# Mutational analysis of an antibody Fv against a DUF2524 family protein

The target is a DUF2524 family protein from Bacillaceae: MPLNHFEHVTEQLAQAKQAVERMQENQTGFAEAQQHVKIAEEALNELIHDPDLNSKTDQKEIQRASDLLRLIVETYQASN

The starting Fv, numbered sequentially along each chain, is: VH: EVQLVQSGAEVKKPGSSVKVSCKASGGTLSSYIVSWVRQAPGQGLEWMGGISLLEDKTNYAQKFQGRVTITADESTSTAYMELSSLRSEDTAVYYCARQNYLSPHIDSWGQGTLVTVSS VL: NFMLTQPHSVSESPGKTVTISCTRSSGSIDDDDVYWYQQRPGSAPTTVIYRDNERPSGVPDRFSGSIDSSSNSASLTISGLKTEDEADYYCQSYDDSLDSWVFGGGTKLTVL

Predicted complex (target, then binder):
Amino acid sequence: MPLNHFEHVTEQLAQAKQAVERMQENQTGFAEAQQHVKIAEEALNELIHDPDLNSKTDQKEIQRASDLLRLIVETYQASN
Amino acid sequence: EVQLVQSGAEVKKPGSSVKVSCKASGGTLSSYIVSWVRQAPGQGLEWMGGISLLEDKTNYAQKFQGRVTITADESTSTAYMELSSLRSEDTAVYYCARQNYLSPHIDSWGQGTLVTVSS
Amino acid sequence: NFMLTQPHSVSESPGKTVTISCTRSSGSIDDDDVYWYQQRPGSAPTTVIYRDNERPSGVPDRFSGSIDSSSNSASLTISGLKTEDEADYYCQSYDDSLDSWVFGGGTKLTVL
């Protein structure tokens, strides 16, 4: 049960990363990329701010996910 | 419910290379870490390295640095481990394993691939 | 870097309880989660404990994990031992200094 929620966050990060990479390569699809970035951001924020989920997750791994999200967001903003 | 299906057993001569494949069925690798673990006859588990497809980053155990190459093909959901300059002590069963990116525990194991290195 | 040390073997009778230790040589056992794997003869390993004390779906509740910070160790406890529990058991954790995974040496459990 906890693994499915963590898999969800990781999957949304992957989708956001892929969408931003497609946008950067094709110079189009920034609305799609923005949507994926928002969804990934919301999924990670849910994990961070839900006490039950957060207490069951290694804080180093949360930091790793947060760093990746920050890089994705910065890439999106630089290309926009 | 993901199944990791590995390529078949191989017999190799010393000095050659082997490339073992690991295909995910019923799931994906793109948001995961794929690790490679080997086990020599009568010995314990030994981590060789892994690839994070989410970060596009590989990491190798120091013992294998320079001899192992781990890659992945996201379009076919397949990871690969290539071990070069084979020696008899590389005779082992090689496992792939899928790990959640947020937690590096292994949640699914391949069936194993026996690589026999004989002179 | 650190090592994880397990007893080479343990044995116990059916119905009894066994504890397998996993001692970390340097740094704190609390720094990284501990995982446990079961490997029956001729089979691939399977996960029986993740994140110190959590069980995957399908693992009986007679398997439990614990951490003892004062001895810098983790433990796998198997109660109500069954002959099917005869297997090799490995602990595993993460070494931040080498950015790598560390397995314990393994413990052969014999159910007499």
């Amino acid at each position: 049960m906890p693994l499915n929620h963590f898999e969800h966050v990781t999957e949304q990060l992957a989708q956001a990363k892929q969408a931003v990479e497609r946008m950067q390569e094709n110079q189009t699809g920034f609305a799609e990329a923005q949507q994926h970035v928002k969804i990934a951001e919301e999924a990670l924020n849910e994990l961070i701010h839900d006490p039950d989920l957060n207490s069951k997750t290694d804080q180093k791994e949360i930091q790793r996910a947060s760093d990746l999200l920050r890089l994705i967001v910065e890439t999106y903003q630089a290309s926009n | 419910e993901v199944q990791l299906v590995q390529s078949g057993a191989e017999v190799k001569k010393p000095g050659s290379s082997v490339k073992v494949s690991c295909k995910a069925s019923g799931g994906t690798l793109s948001s995961y870490i794929v690790s490679w673990v080997r086990q020599a006859p009568g010995q314990g588990l030994e981590w060789m390295g892994g690839i994070s497809l989410l970060e596009d980053k590989t990491n190798y155990a120091q013992k294998f640095q320079g001899r192992v190459t781990i890659t992945a093909d996201e379009s076919t959901s397949t990871a690969y481990m290539e071990l070069s300059s084979l020696r008899s002590e590389d005779t082992a069963v090689y496992y792939c394993a899928r790990q959640n990116y947020l937690s590096p525990h292994i949640d699914s194991w391949g069936q194993g691939t026996l690589v026999t290195v004989s002179s | 870097n650190f090592m994880l040390t397990q007893p080479h073997s343990v044995s116990e009778s059916p119905g009894k309880t066994v504890t397998i230790s996993c001692t970390r040589s340097s740094g704190s056992i609390d720094d990284d989660d501990v995982y446990w794997y079961q490997q029956r003869p001729g089979s691939a390993p399977t996960t029986v404990i993740y994140r110190d004390n959590e069980r995957p779906s399908g693992v009986p509740d007679r398997f439990s994990g614990s951490i003892d910070s004062s001895s810098n160790s983790a433990s796998l406890t198997i109660s109500g031992l069954k002959t099917e529990d005869e297997a090799d058991y490995y602990c595993q954790s993460y070494d931040d200094s080498l950015d790598s995974w560390v397995f314990g040496g393994g413990t052969k459990l014999t159910v007499l």

All structures and binding outcomes here come from computed predictions of the interface, not from measurement.

## The heavy-chain loops and the target helices

The first mutant carries heavy-chain L102H in CDR-H3, where leucine rests against target F6 and V9. The mutation is predicted to be harmless, and the starting design remains the incumbent, the best design so far and the parent of each new mutant. In a shifted pose, histidine keeps F6 and trades V9 for target E61. Heavy-chain S30 gains a hydrogen bond to target Q18, while heavy-chain P104 leaves E61 and light-chain D32 loses its salt bridge to target K60, so gains and losses may cancel.

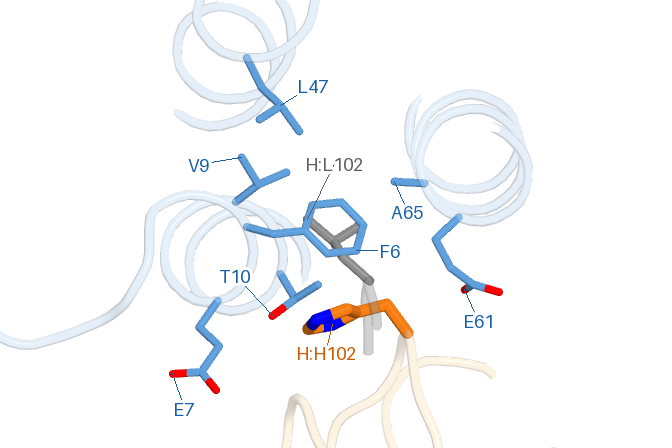
Heavy-chain L102H, with the old side chain in gray, the new one in orange, and target residues including F6, V9 and E61 in blue. In every panel, a dashed line is a polar contact in that particular model; a bond that most other predictions lack is treated as absent in the text.

Heavy-chain Y32N replaces a CDR-H1 tyrosine that only grazes target E7. Predicted affinity is essentially unchanged, and the incumbent stays. Asparagine makes no lasting target contact, suggesting that the ring's contact is dispensable.

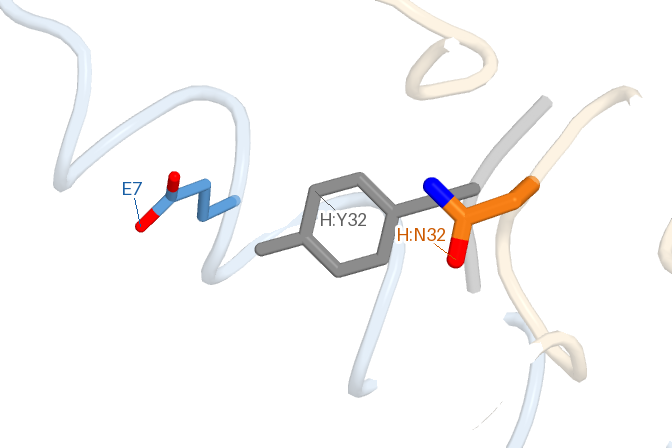
Heavy-chain Y32N beside target E7.

In CDR-H2, heavy-chain L54Q alters a leucine nestled against target L13, A14 and L68. The mutant underperforms in silico. It cannot be placed reliably on the target, but a polar amide is probably a poor partner for this nonpolar patch.

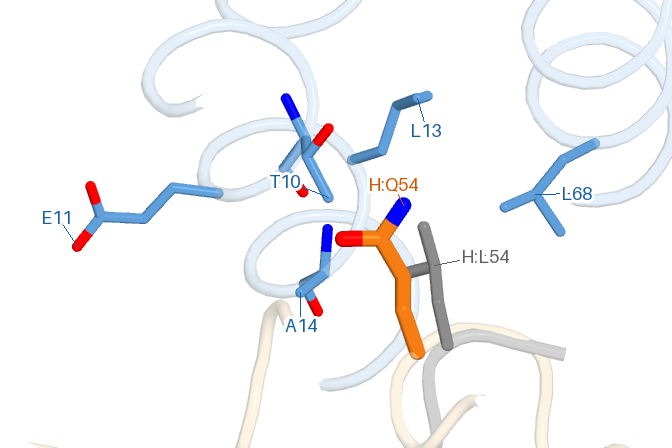
Heavy-chain L54Q laid onto the incumbent's pose, with target L13, A14 and L68.

Heavy-chain L102V shortens the side chain that meets target F6 and V9. Predicted affinity decreases, and the binding mode becomes uncertain. Since histidine is tolerated, hydrophobicity alone seems not to govern this position; valine, branching close to the backbone, may have the wrong reach or shape.

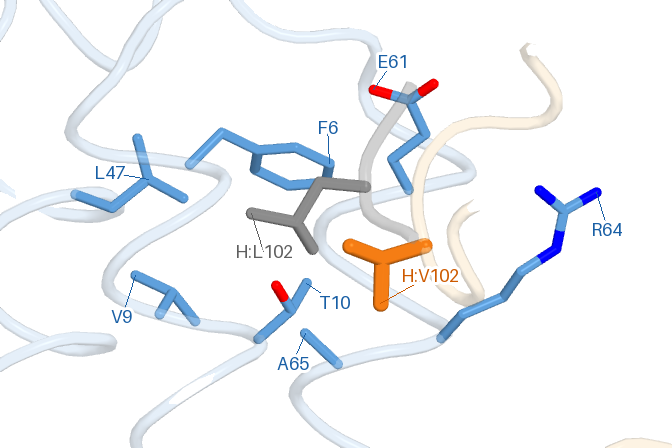
Heavy-chain L102V near target F6, V9 and E61.

Heavy-chain S30R puts a long cation in place of a CDR-H1 serine at the fringe of target Q18. The mutation is predicted to be harmful. No dependable pose emerges, though arginine's bulk, or its charge in the vicinity of target K17, could be responsible.

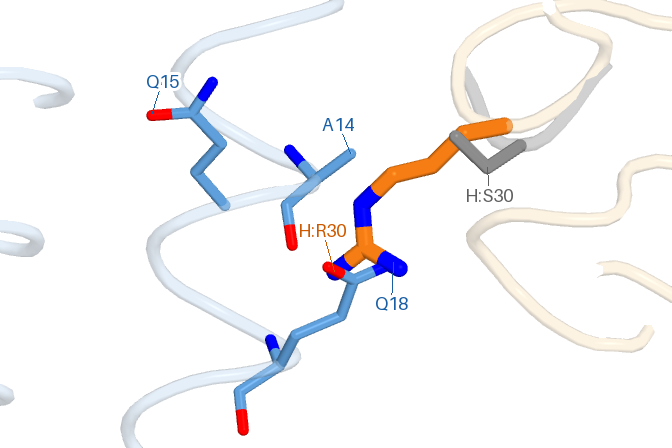
Heavy-chain S30R superimposed on the incumbent's pose, with target A14, Q15 and Q18.

With heavy-chain L102K, lysine replaces the leucine lying against target F6 and V9. This mutant underperforms the incumbent in silico. Its placement is unresolved, but burying a charge beside these nonpolar residues is plausibly costly.

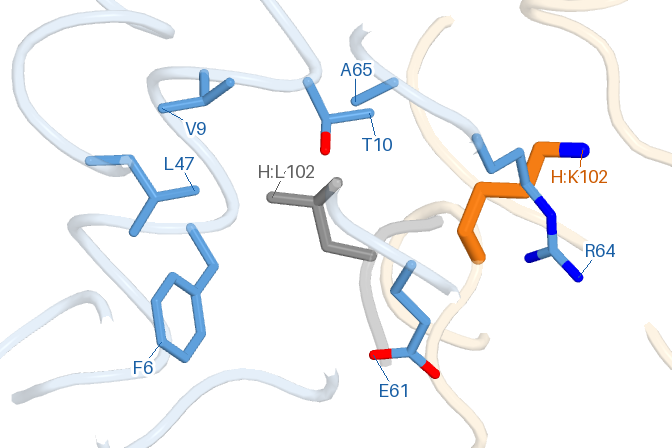
Heavy-chain L102K laid onto the incumbent's pose, with target F6, V9, E61 and R64.

Heavy-chain Y32Q revisits the tyrosine that skims target E7. Predicted affinity decreases, with no trustworthy pose to inspect. The contacts do not explain why glutamine fares worse than the similar asparagine.

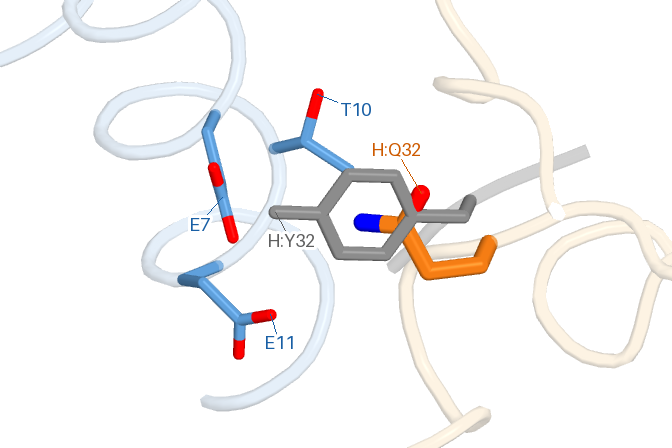
Heavy-chain Y32Q with target E7, T10 and E11.

Heavy-chain L54N places a short amide where leucine covers target L13, A14 and L68. The prediction is that it is harmful, and the complex is poorly defined. As with glutamine, lost nonpolar packing is the likely cause.

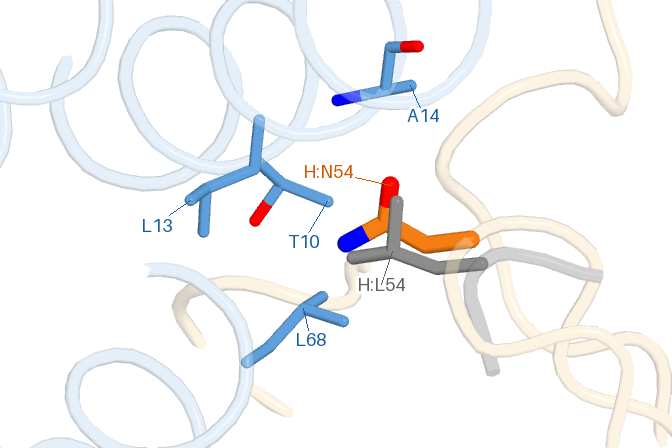
Heavy-chain L54N overlaid on the incumbent's pose, with target T10, L13, A14 and L68.

Heavy-chain L54Y offers the same target patch an aromatic ring instead of leucine. In silico, the mutant underperforms and finds no convincing pose. Taken with the two amides, this suggests that the site selects for leucine's size and shape as well as its hydrophobicity.

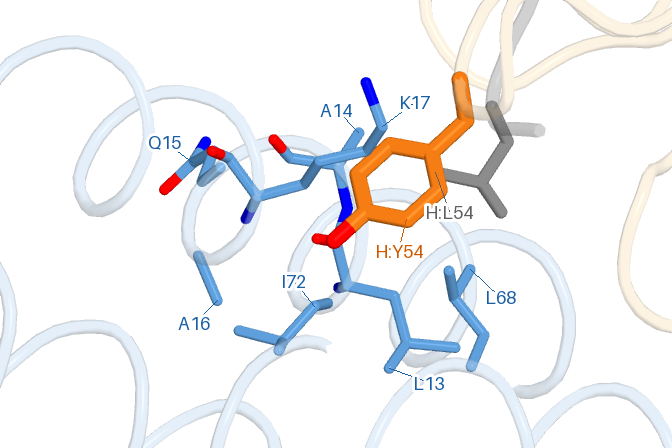
Heavy-chain L54Y laid onto the incumbent's pose, with target L13, A14, K17, L68 and I72.

## Around the target's N-terminal segment

Light-chain Y50W enlarges a framework residue in glancing contact with target P2. It is predicted to be harmless but does not displace the incumbent. Tryptophan finds no stable partner, and a new hydrogen bond from heavy-chain S31 to target E11 brings no evident advantage.

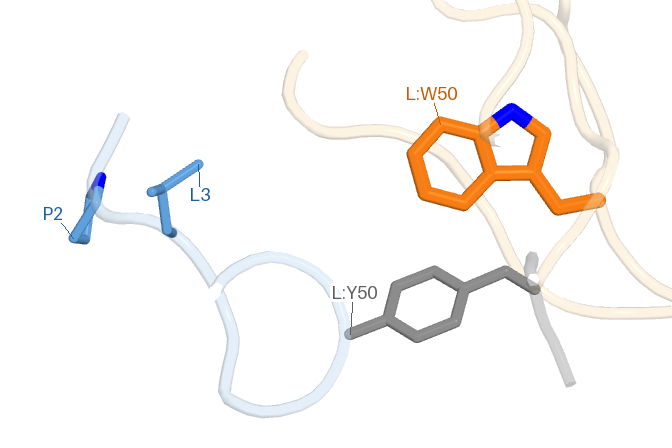
Light-chain Y50W near target P2 and L3.

Heavy-chain N100K changes a CDR-H3 asparagine that lightly brushes target F6, E7 and T10. Predicted affinity decreases. Although lysine could in principle pair with E7, no reliable pose appears; the longer side chain may crowd the interface or disturb the loop.

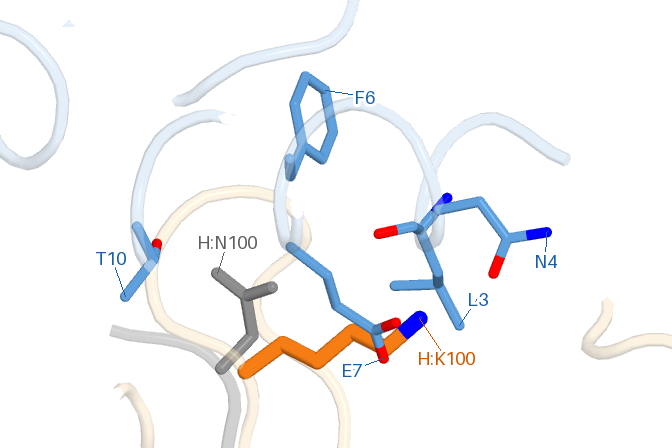
Heavy-chain N100K superimposed on the incumbent's pose, with target F6, E7 and T10.

Heavy-chain L102N substitutes a neutral amide for the leucine on target F6 and V9. The mutant performs about as well as the incumbent in silico and is not carried forward. Asparagine contacts target F6, E61 and R64, hydrogen-bonding to R64 and to the backbone of E61. The pose shifts, with the same losses elsewhere as for histidine, so the new polar bonds may merely compensate.

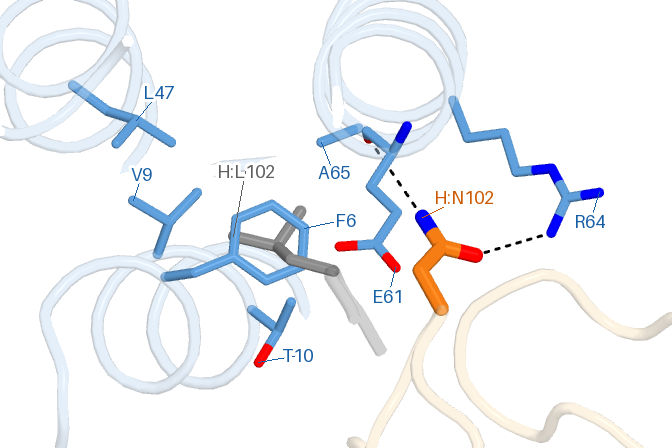
Heavy-chain L102N among target F6, V9, E61 and R64.

## CDR-H1 and CDR-H3

Heavy-chain S30D introduces an acid at the serine bordering target Q18. The mutant outperforms the starting design in silico and becomes the incumbent. Aspartate hydrogen-bonds to Q18, and heavy-chain framework E74 gains a salt bridge to target K17. Light-chain D32 also moves away from the like charge of target D58, although light-chain D96 loses its packing against target K60. Given the result with arginine, a short, negative hydrogen-bond acceptor appears to suit this edge.

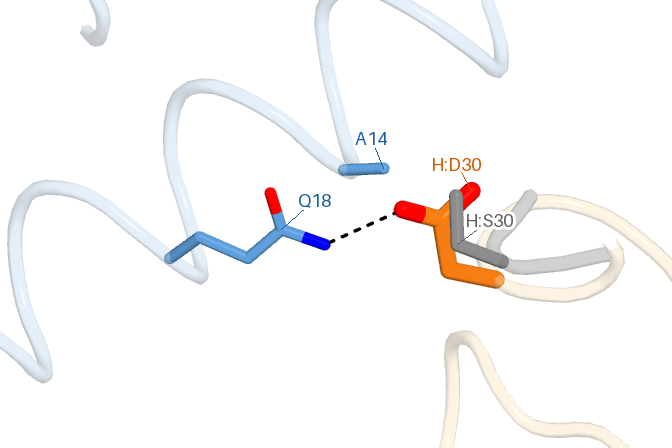
Heavy-chain S30D with target A14 and Q18.

On this background, heavy-chain Y101F removes the hydroxyl from a CDR-H3 tyrosine that lies against target T10, R64 and A65 and hydrogen-bonds to R64 through its own backbone. Predicted affinity increases, and the mutation joins S30D in the incumbent. Phenylalanine preserves the packing, though the backbone bond disappears. No new contact explains the gain; perhaps the ring is easier to bury without its hydroxyl.

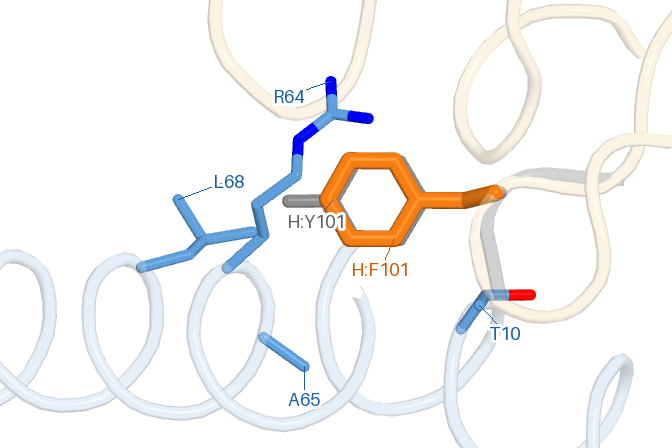
Heavy-chain Y101F beside target T10, R64, A65 and L68.

Heavy-chain H105I exchanges a CDR-H3 histidine resting on target L3 for an aliphatic residue. The mutation is predicted to be helpful and is retained in the incumbent. Isoleucine touches the same leucine, so the benefit probably reflects a better hydrophobic match than the polar imidazole provides.

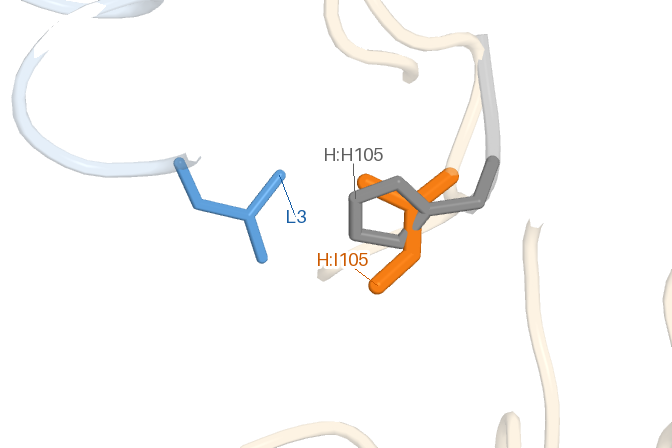
Heavy-chain H105I beside target L3.

Heavy-chain S31H enlarges a CDR-H1 serine that sits against target T10. Predicted affinity decreases sharply, and serine is kept. The mutant has no well-defined pose, but there may simply be no room for a ring so close to the helix.

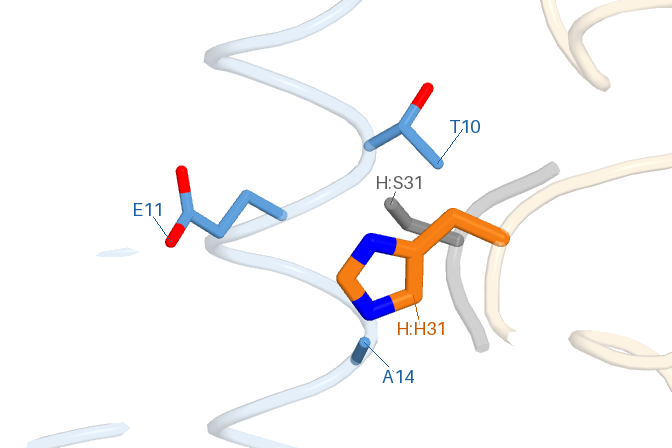
Heavy-chain S31H with target T10, E11 and A14.

## The light-chain loops

Light-chain D30G removes a CDR-L1 side chain that has no persistent target contact. The mutant underperforms in silico, leaving the incumbent in place. Glycine makes no steady contact either, but the salt bridge between light-chain E54 and target K56 is lost. The effect is presumably indirect, perhaps arising from greater loop flexibility.

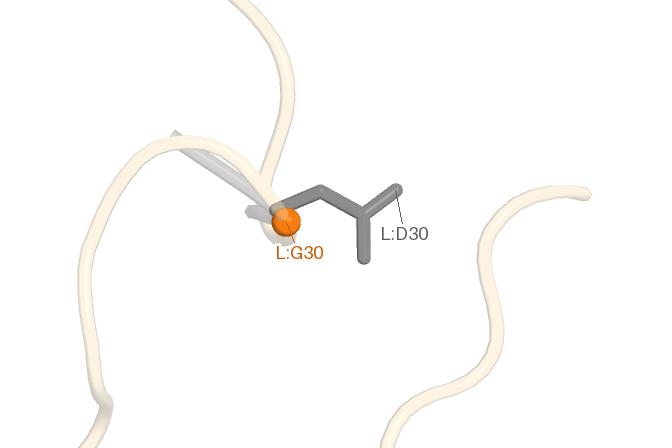
Light-chain D30G, with no target residue close enough to be drawn.

## The interface as a whole

The best design combines heavy-chain S30D, Y101F and H105I: VH: EVQLVQSGAEVKKPGSSVKVSCKASGGTLDSYIVSWVRQAPGQGLEWMGGISLLEDKTNYAQKFQGRVTITADESTSTAYMELSSLRSEDTAVYYCARQNFLSPIIDSWGQGTLVTVSS VL: NFMLTQPHSVSESPGKTVTISCTRSSGSIDDDDVYWYQQRPGSAPTTVIYRDNERPSGVPDRFSGSIDSSSNSASLTISGLKTEDEADYYCQSYDDSLDSWVFGGGTKLTVL

It outperforms the starting design in silico by a wide margin, although its interface is predicted with only moderate confidence.

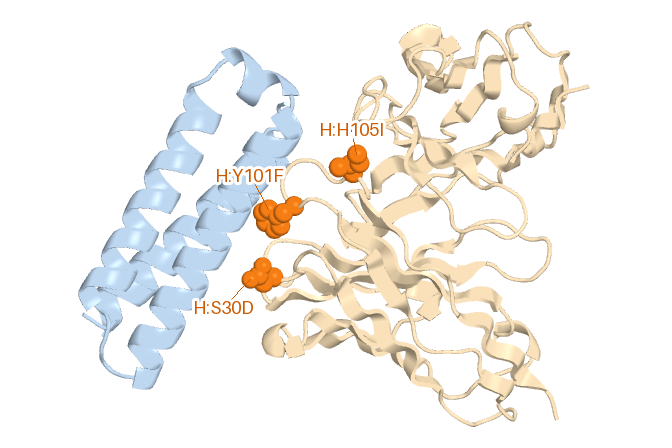
The final complex, with the target in pale blue, the binder in pale orange, and the side chains of heavy-chain S30D, Y101F and H105I as orange spheres.

The predictions favor a nonpolar heavy-chain core against the target helices: leucine at position 54 on target L13, A14 and L68, phenylalanine at 101 on target T10, R64 and A65, and isoleucine at 105 on target L3. Heavy-chain L102 covers target F6 and V9, and in the starting design histidine or asparagine can replace it without gain.

Around this core, they favor acidic side chains facing polar and basic partners. Heavy-chain D30 meets target Q18, heavy-chain D56 and E74 pair with target K17, and heavy-chain E55 with target R64. Light-chain D32 and D96 engage target K60, while light-chain E54 engages target K56.

The predictions also favor keeping heavy-chain S31 small, since histidine there is the most damaging substitution. Other heavy-chain choices to avoid are amides or tyrosine at 54, arginine at 30, lysine at 100 or 102, valine at 102 and glutamine at 32. Glycine at light-chain 30 is disfavored too, even though that position makes no steady contact with the target.